Designing a nanobody against an Ecp2 effector domain protein

The target is an Ecp2 effector domain-containing protein from the fungal family Magnaporthaceae, and the sequence shown may be just one domain of it. The binding site combines a short, methionine-rich helix, the acidic loop after it, and neighbouring strands and loops.

Target sequence: MLFPTALLVSSLTLATAFKVPEGQANGVYRAYYNAEGKEVHEPLTADMLVMSEPEGETTILQAPTVAPVTPRQAGNPLLSKRRDNIYCGCGFTLNPGDCDAVVDNLKAQLGGHTWISPRMSYYSIMDRSVVAFVCNLSGRSTLGISANAYADWLGVITDECGRYIAGSEGTPGSSALGYMRVTGDFCGDALSSPSHHC

Starting nanobody: EVQLVESGGGLVQAGGSLRLSCAASGRTFSTRVMGWFRQAPGKERTFVARIRRRSGSTYYADSVKGRFTISRDNAKNTVYLQMNSLKPEDTAIYYCAAGVLDENGRFFLYWGQGTQVTVSS

Modelled complex:
Amino acid sequence: MLFPTALLVSSLTLATAFKVPEGQANGVYRAYYNAEGKEVHEPLTADMLVMSEPEGETTILQAPTVAPVTPRQAGNPLLSKRRDNIYCGCGFTLNPGDCDAVVDNLKAQLGGHTWISPRMSYYSIMDRSVVAFVCNLSGRSTLGISANAYADWLGVITDECGRYIAGSEGTPGSSALGYMRVTGDFCGDALSSPSHHC
Amino acid sequence: EVQLVESGGGLVQAGGSLRLSCAASGRTFSTRVMGWFRQAPGKERTFVARIRRRSGSTYYADSVKGRFTISRDNAKNTVYLQMNSLKPEDTAIYYCAAGVLDENGRFFLYWGQGTQVTVSS
């Protein structure tokens, strides 16, 4: 038997785009598509955490590896590449208190290590204002992520987009994370040019 | 689609024993883990014990360690909870739960209807 042909027909990456339901209470939730293709949102519970465990293929979302920008490189912003598909959410300003709260709540849920199933998102919302999110865009691999990795990526987003500006990092077929206004299709908008919906 | 049916609940005196059973049916081959939770009147449901399909490893809430034993008969798709040295604080509705992966690797919990355990002092 020669090889596990993990033929990731990842080519079949269905668009993963979740929208916070109207009237949803503050809290931390997971979102996914059920067998009929309908979008489902449900609170994350301790029951799920104590029962869940990754099985099969896993991918760990790595913290950013970008070296500090040297003074010479910082002096040429036109040649500075946007870091790893950073999207700045059309420059929309987020309420600082709500943004800090949803980030803290999501980090508390992620902890030292959390596993997100394929085509699923964990997210936090506050006052119908801000959504903070991590999306597993893989059709196959369970995504592992920590609060520290999430926070480090938010630092990258802030460096590129500014403080309390809607922003995300996204890699198609792999993952997306960030925060934005609650009205967005957060996993989907994390992967798209800002010009389409500004 | 996994259906869970609990049995074995009832009234027992403190210090006594009961064995709960949970029979799973439907797409049971996708089950990764089975376990027991309980809900006392007016309280939130809390974890009791779980057993994993592949490794057979068990994990217990501190409040039941040494008194309760979870086991599984894979051929019958049944999980058991042997409850010894029962105390009045063990009085609750006991729920069976099954953790299932679908074909896309998504984890879901399925729940039984619950069985009442009452421990009289």

Structures and outcomes here are all computed, so any effect on binding is a prediction, presumably a reasonable guess but never a measurement. Residues are numbered sequentially along each chain, not by an antibody scheme.

At the start, the binder's framework residues Phe37, Phe47 and Trp111 lie against the target's helix, which carries Asp47, Met48, Val50 and Met51, and binder Arg45 forms a salt bridge with that aspartate. The binder's three variable loops, CDR1 to CDR3, supply the remaining contacts. Each step makes mutations in the reference, meaning the best design so far, and is compared with it. The starting nanobody is the first reference.

1. What does R32K+V33Y do in CDR1? Binder Arg32 packs against target Glu55 and forms a salt bridge with it, while binder Val33 rests on target Met51. The variant is inferior by the score and has no reliable predicted pose. Lysine keeps the positive charge, so the bulky tyrosine may be the larger disturbance, though this step cannot separate them.

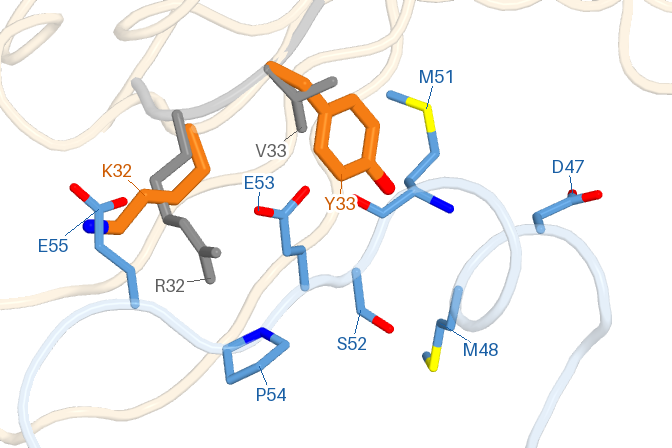
R32K+V33Y overlaid near target Met51, Glu53 and Glu55, with old side chains gray, new ones orange and target residues blue. These views use one predicted model apiece and draw its polar contacts as dashes; the text goes by what most predictions agree on, which may be fewer bonds.

2. How does G99S+G105N+R106S fare in CDR3? Binder Gly99 grazes target Met51, and binder Gly105 grazes target Ser117 and Pro118. Binder Arg106 lies against target Tyr32 and Ser117 and hydrogen-bonds to the backbone of target Tyr33. By the score the result is inferior, and its placement is uncertain. Serine probably cannot cover the surface that arginine does, and replacing two glycines may also constrain the loop.

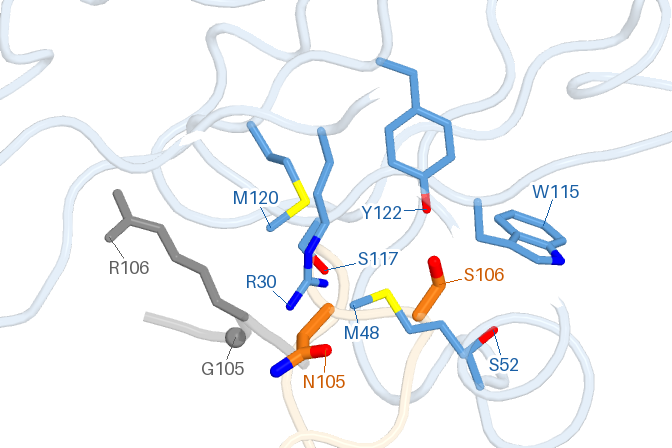
R106S and G105N in overlay, with target Arg30, Ser117 and Met120.

3. What follows from R52I+F107H+L109V? Binder Arg52, in CDR2, makes a salt bridge with target Glu53. In CDR3, Phe107 contacts target Met51 and Ser52, and its backbone hydrogen-bonds to target Arg30 and Ser117. Binder Leu109 covers target Asp47, Met48 and Met51. The combination is inferior by the score, with no trustworthy pose. It removes a charge pair and shrinks two hydrophobic side chains, any of which could be responsible.

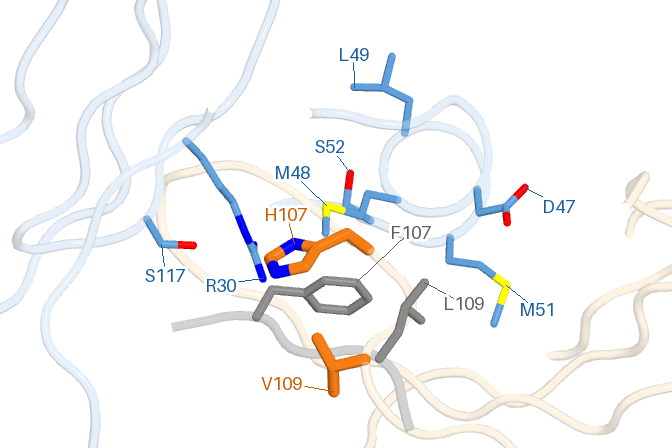
F107H and L109V in overlay, with target Asp47, Met48, Met51 and Ser52.

4. What is the effect of V33R+G99R+F108N? Binder Val33 and, more faintly, Gly99 touch target Met51, while Phe108 in CDR3 sits against target Tyr32. This variant proves inferior by the score and cannot be placed with confidence. Two long, charged side chains seem a poor match for a methionine, although the loss of the phenyl ring could also contribute.

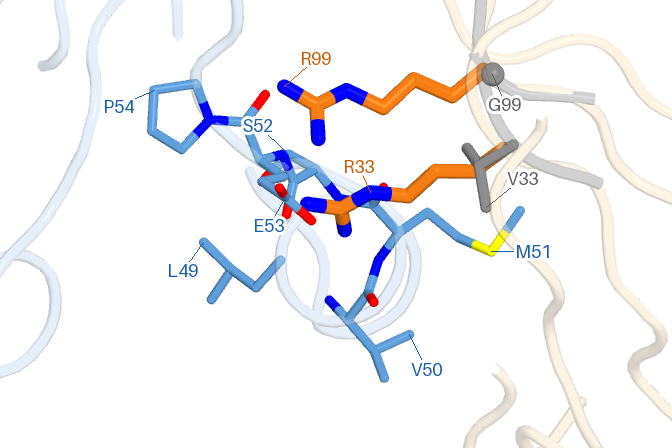
V33R and G99R in overlay, with target Val50, Met51 and Glu53.

5. Where does V33S+R106A+F107K lead? Binder Val33 and Phe107 share target Met51, and binder Arg106 reaches target Tyr32, Tyr33 and Ser117. The design is inferior by the score, and no dependable pose emerges. A plausible reading is that it strips away too much packing, putting a hydroxyl and a charge where the methionine had nonpolar neighbours.

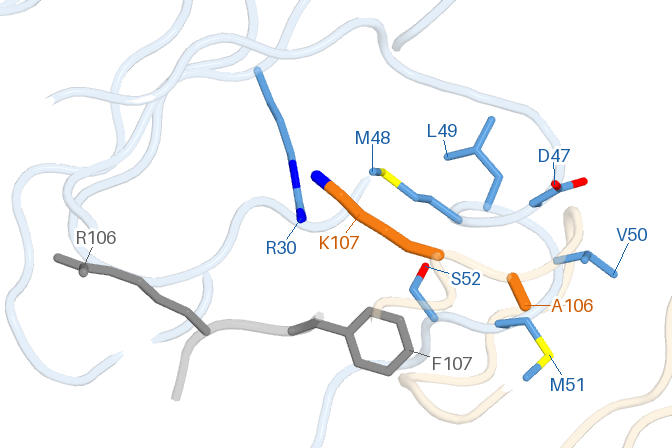
F107K and R106A in overlay, with target Arg30, Met48 and Met51.

6. What about G105L+R106K? Binder Gly105 only brushes target Ser117 and Pro118, and binder Arg106 has its contacts around target Tyr32. The pair comes out inferior by the score, with its position on the target unresolved. Positive charge at 106 is not enough to preserve the pose here. Lysine lacks arginine's flat guanidinium group, which may matter beside a tyrosine, but the leucine's part is unknown.

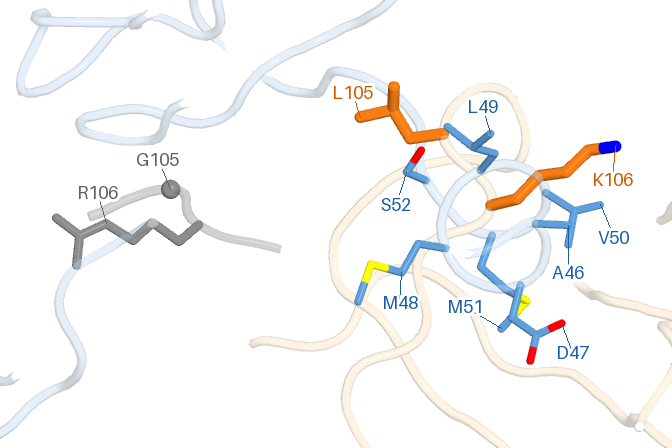
R106K and G105L in overlay, with target Asp47, Met48 and Met51.

7. How does R52L+F107Y compare? Binder Arg52 pairs with target Glu53, and binder Phe107 lies against target Met51 and Ser52. By the score it is inferior, and the predicted arrangement is unreliable. Leucine cannot form the salt bridge, and tyrosine's added hydroxyl may lack room or a partner. Either would account for the result.

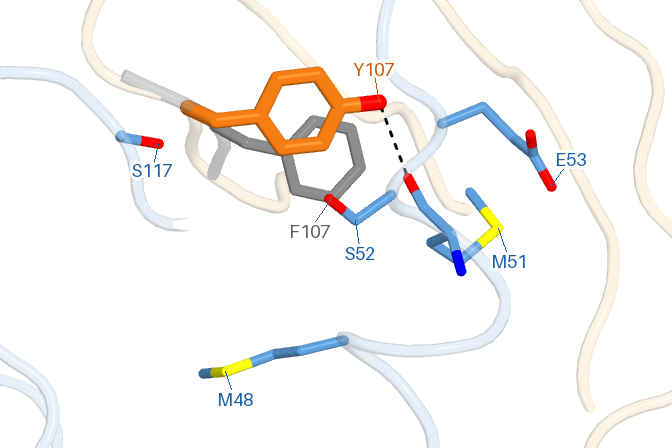
F107Y beside target Met48, Met51, Ser52 and Ser117.

8. What happens with G35Q+F108M? Binder Gly35, at the end of CDR1, is just within reach of target Met51, and binder Phe108 contacts target Tyr32. The outcome is inferior by the score, without a convincing pose. Glutamine may crowd the space that glycine leaves for the target's methionine, while the other mutation gives up a contact between two aromatic residues.

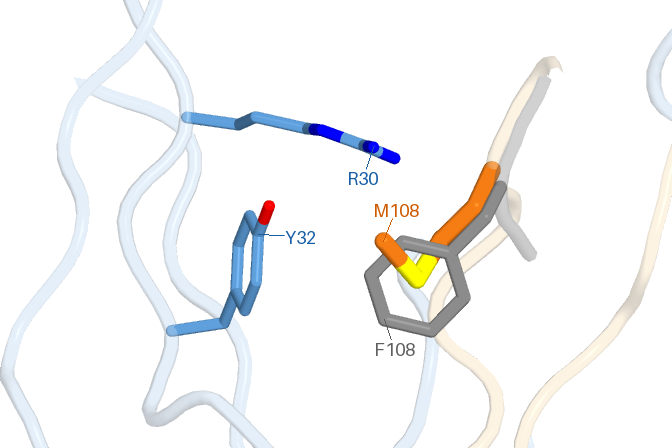
F108M in overlay, with target Arg30 and Tyr32.

9. What comes of R32P+G105T? Binder Arg32 holds the salt bridge to target Glu55, and binder Gly105 skims target Ser117 and Pro118. The variant is inferior by the score and finds no well-defined position. Proline and the branched threonine both restrict the backbone, so altered loop shapes are as plausible a cause as the lost charge.

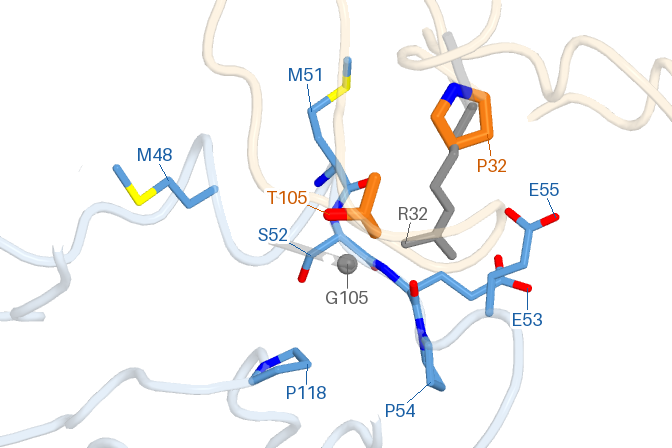
G105T and R32P in overlay, with target Glu53, Glu55 and Pro118.

10. What does R32K+F108N give? The outgoing binder residues touch target Glu55 and Tyr32, respectively. The design is about level with the reference by the score and is not kept. Binder Lys32 retains only a faint contact with target Glu55, while binder Asn108 hydrogen-bonds to target Arg30, so a loss and a gain may cancel. Both mutations are compatible with a pose, which shifts suspicion in steps 1 and 4 to their companions.

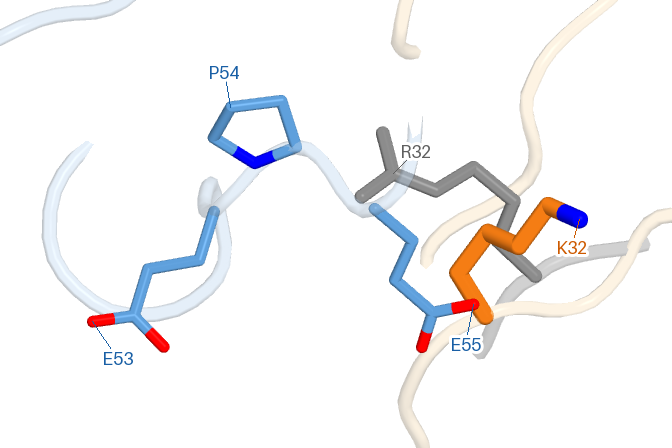
R32K beside target Glu53, Pro54 and Glu55.

11. How does L101V+F108N perform? Binder Leu101, in CDR3, hardly reaches target Glu55, and binder Phe108 rests on target Tyr32. This pair is superior by the score and becomes the reference. Binder Val101 now packs against target Glu55, as binder Arg32 stops doing so. Binder Asn108 again hydrogen-bonds to target Arg30, and binder Arg52 gains a hydrogen bond to the backbone of target Ser52. An amide oxygen suits an arginine partner, and the compact valine may let the loop settle closer, but neither mutation is tested alone.

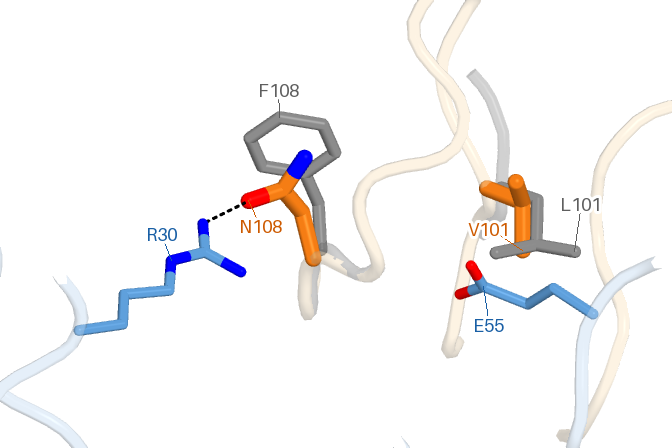
F108N and L101V in overlay, with target Arg30 and Glu55.

12. What does V33A+L109F do to the contacts with the helix? Binder Val33 touches target Met51, and binder Leu109 spans target Asp47, Met48 and Met51. By the score the variant is far inferior, with no credible pose. Both side chains remain hydrophobic, which suggests that shape matters too: alanine may leave a gap, and phenylalanine may crowd the helix.

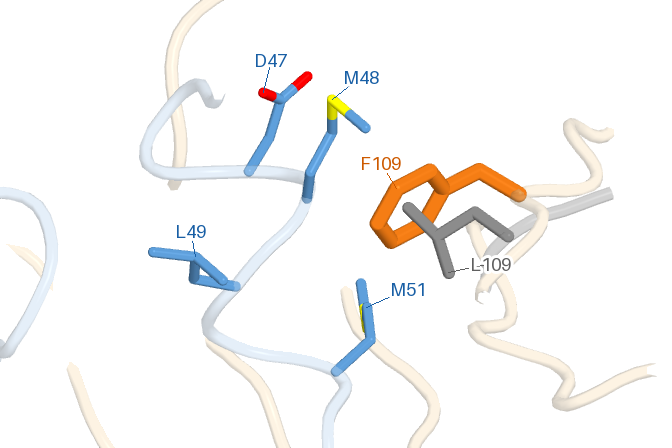
L109F beside target Asp47, Met48 and Met51.

13. What is the result of R32I+R106N? In the current reference, binder Arg32 only grazes target Glu53, and binder Arg106 lies against target Tyr32 and Met120. The result is inferior by the score. Yet binder Ile32 packs against target Glu55, and binder Asn106 keeps both of the arginine's partners. The contacts offer no clear explanation for the decline.

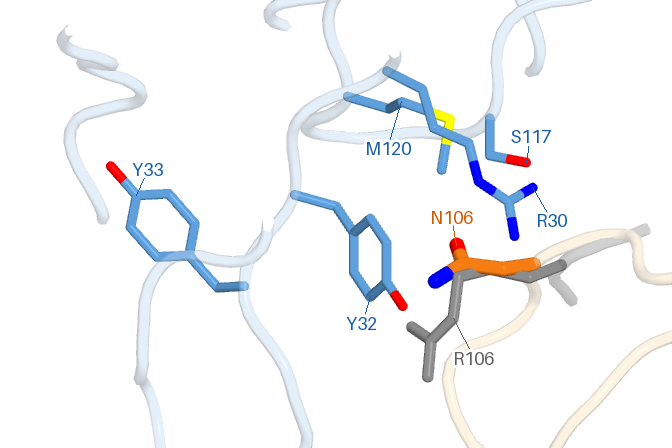
R106N beside target Tyr32, Tyr33, Ser117 and Met120.

14. How does Y59E+V101T turn out? Binder Tyr59, in CDR2, leans on target Val50, and binder Val101 on target Glu55. The score is essentially unchanged, and the reference stays. Binder Glu59 makes no lasting contact, whereas Thr101, similar in shape to valine, still meets target Glu55. The tyrosine's contact seems dispensable, unless the threonine makes up for it.

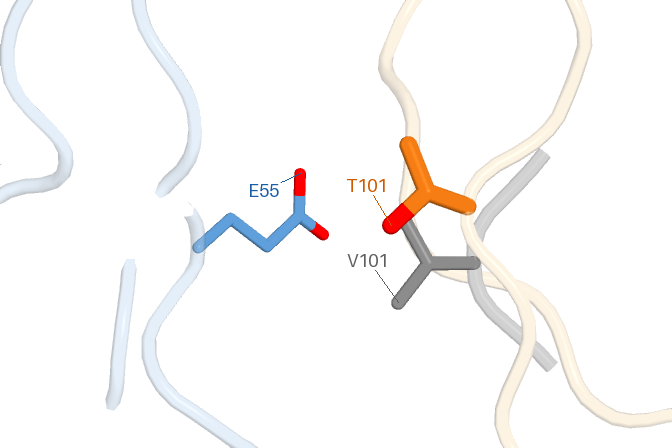
V101T beside target Glu55.

15. What happens with R52H+A98I+N108W? Binder Arg52 has a salt bridge to target Glu53 and a hydrogen bond to the backbone of target Ser52. Binder Ala98, in CDR3, lightly touches target Met51, and binder Asn108 hydrogen-bonds to target Arg30. The design is far inferior by the score and cannot be positioned reliably. Histidine is shorter than arginine and mostly uncharged, and the other two mutations add bulk, so lost polar contacts and crowding may combine.

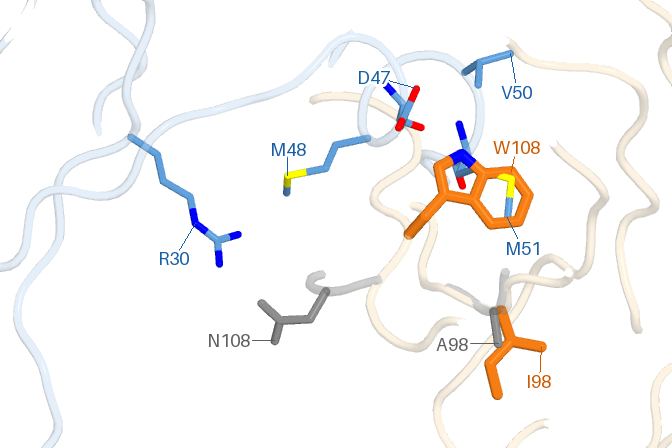
N108W and A98I in overlay, with target Arg30, Asp47 and Met51.

16. What does N104L+R106H do in CDR3? Binder Asn104 has no consistent target contact, and binder Arg106 sits against target Tyr32 and Met120. The pair is far superior by the score and is carried forward as the reference. Binder Leu104 reaches target Asn34 and Ala35, while binder His106 keeps the arginine's partners and hydrogen-bonds to the backbone of target Pro118. Binder Arg32 regains its packing on target Glu55, and the backbone of binder Phe107 regains a hydrogen bond to target Ser117. Leucine probably buries extra surface while the flat imidazole combines packing with hydrogen bonding, but their shares cannot be separated.

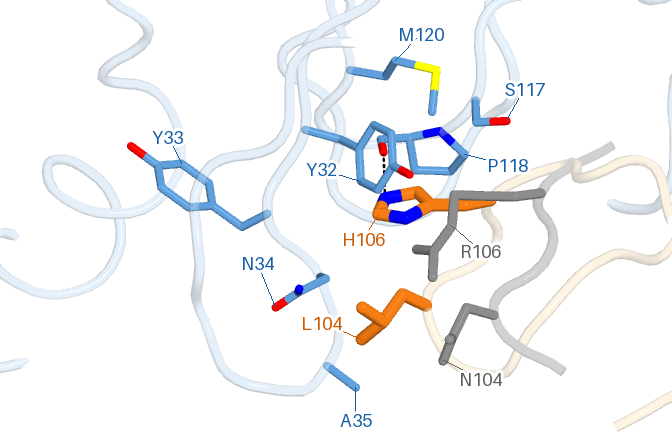
R106H and N104L beside target Tyr32, Asn34, Ala35, Pro118 and Met120.

17. How does V33F+G105R+F107L fare? Binder Val33 contacts target Met51, and the backbone of binder Gly105 now hydrogen-bonds to target Ser117. Binder Phe107 fits against target Met48, Met51 and Ser52, with backbone bonds to target Arg30 and Ser117. By the score this is far inferior, and the pose becomes doubtful. Enlarging one neighbour of target Met51 and shrinking another may spoil the fit, and the new arginine could be repelled by nearby target Arg140.

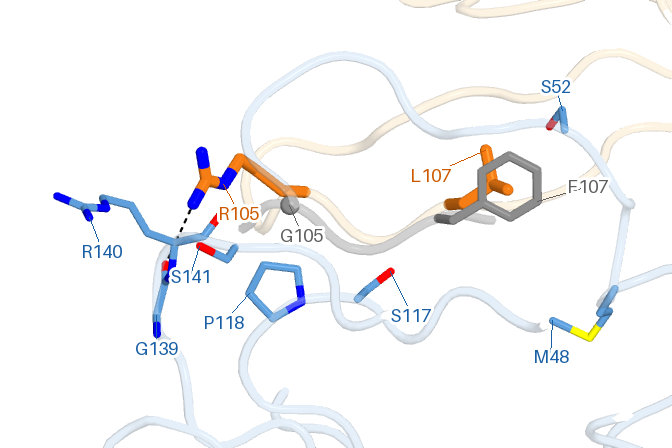
F107L and G105R beside target Met48, Ser117, Pro118 and Arg140.

18. What follows from S30G+M34Y+G105L? In CDR1, Ser30 has no stable target contact and Met34 just brushes target Met51, while binder Gly105 bonds through its backbone to target Ser117. The variant is superior by the score and becomes the reference. Binder Leu105 keeps that bond and adds packing on target Pro118, a natural nonpolar partner. Binder Gly30 and Tyr34 add no contacts, and binder Arg32 loses its packing on target Glu55. The leucine is the most visible explanation, though indirect effects from CDR1 remain possible. G105L also appears in step 6, so its value may depend on its neighbours, or R106K may be the problem there.

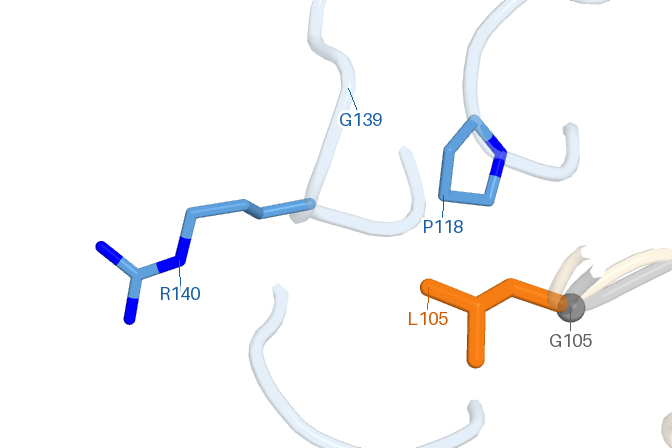
G105L beside target Pro118, Gly139 and Arg140.

The design from step 18 is the best overall. It carries S30G+M34Y+L101V+N104L+G105L+R106H+F108N, is far superior to the starting nanobody by the score, and has a confidently predicted interface.

Final nanobody: EVQLVESGGGLVQAGGSLRLSCAASGRTFGTRVYGWFRQAPGKERTFVARIRRRSGSTYYADSVKGRFTISRDNAKNTVYLQMNSLKPEDTAIYYCAAGVVDELLHFNLYWGQGTQVTVSS

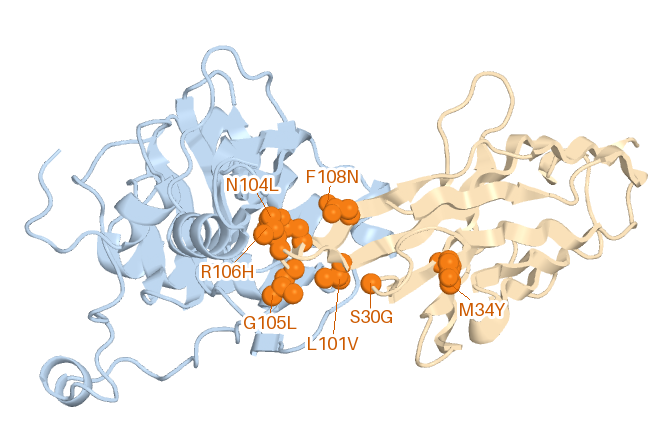
The whole final complex, with the target pale blue, the binder pale orange and side chains that differ from the start as orange spheres.

What does this target want from a binder? The predictions favor a close hydrophobic fit around its helix, especially Met51, supplied by binder Val33, Phe37, Phe47, Phe107, Leu109 and Trp111. They favor keeping binder Arg45 and Arg52 opposite target Asp47 and Glu53, with binder Arg50 bonding to the backbone of target Val50. The starting salt bridge from binder Arg32 appears less important, since the final design does without it.

In CDR3, the predictions favor a compact, branched side chain at 101 against target Glu55, and leucines at 104 and 105 against target Ala35 and Pro118. They also favor histidine at 106 against target Tyr32 and Met120, asparagine at 108 for target Arg30, and a loop shape that preserves the backbone hydrogen bonds to target Arg30 and Ser117.

The predictions argue against replacing binder Val33, Arg52, Phe107 or Leu109, and against enlarging binder Gly35, Ala98 or Gly99 near target Met51. Every variant that does so loses its reliable pose, although each carries several mutations, so these cautions are inferences. The favored course is to leave that core intact and add contacts along its edge.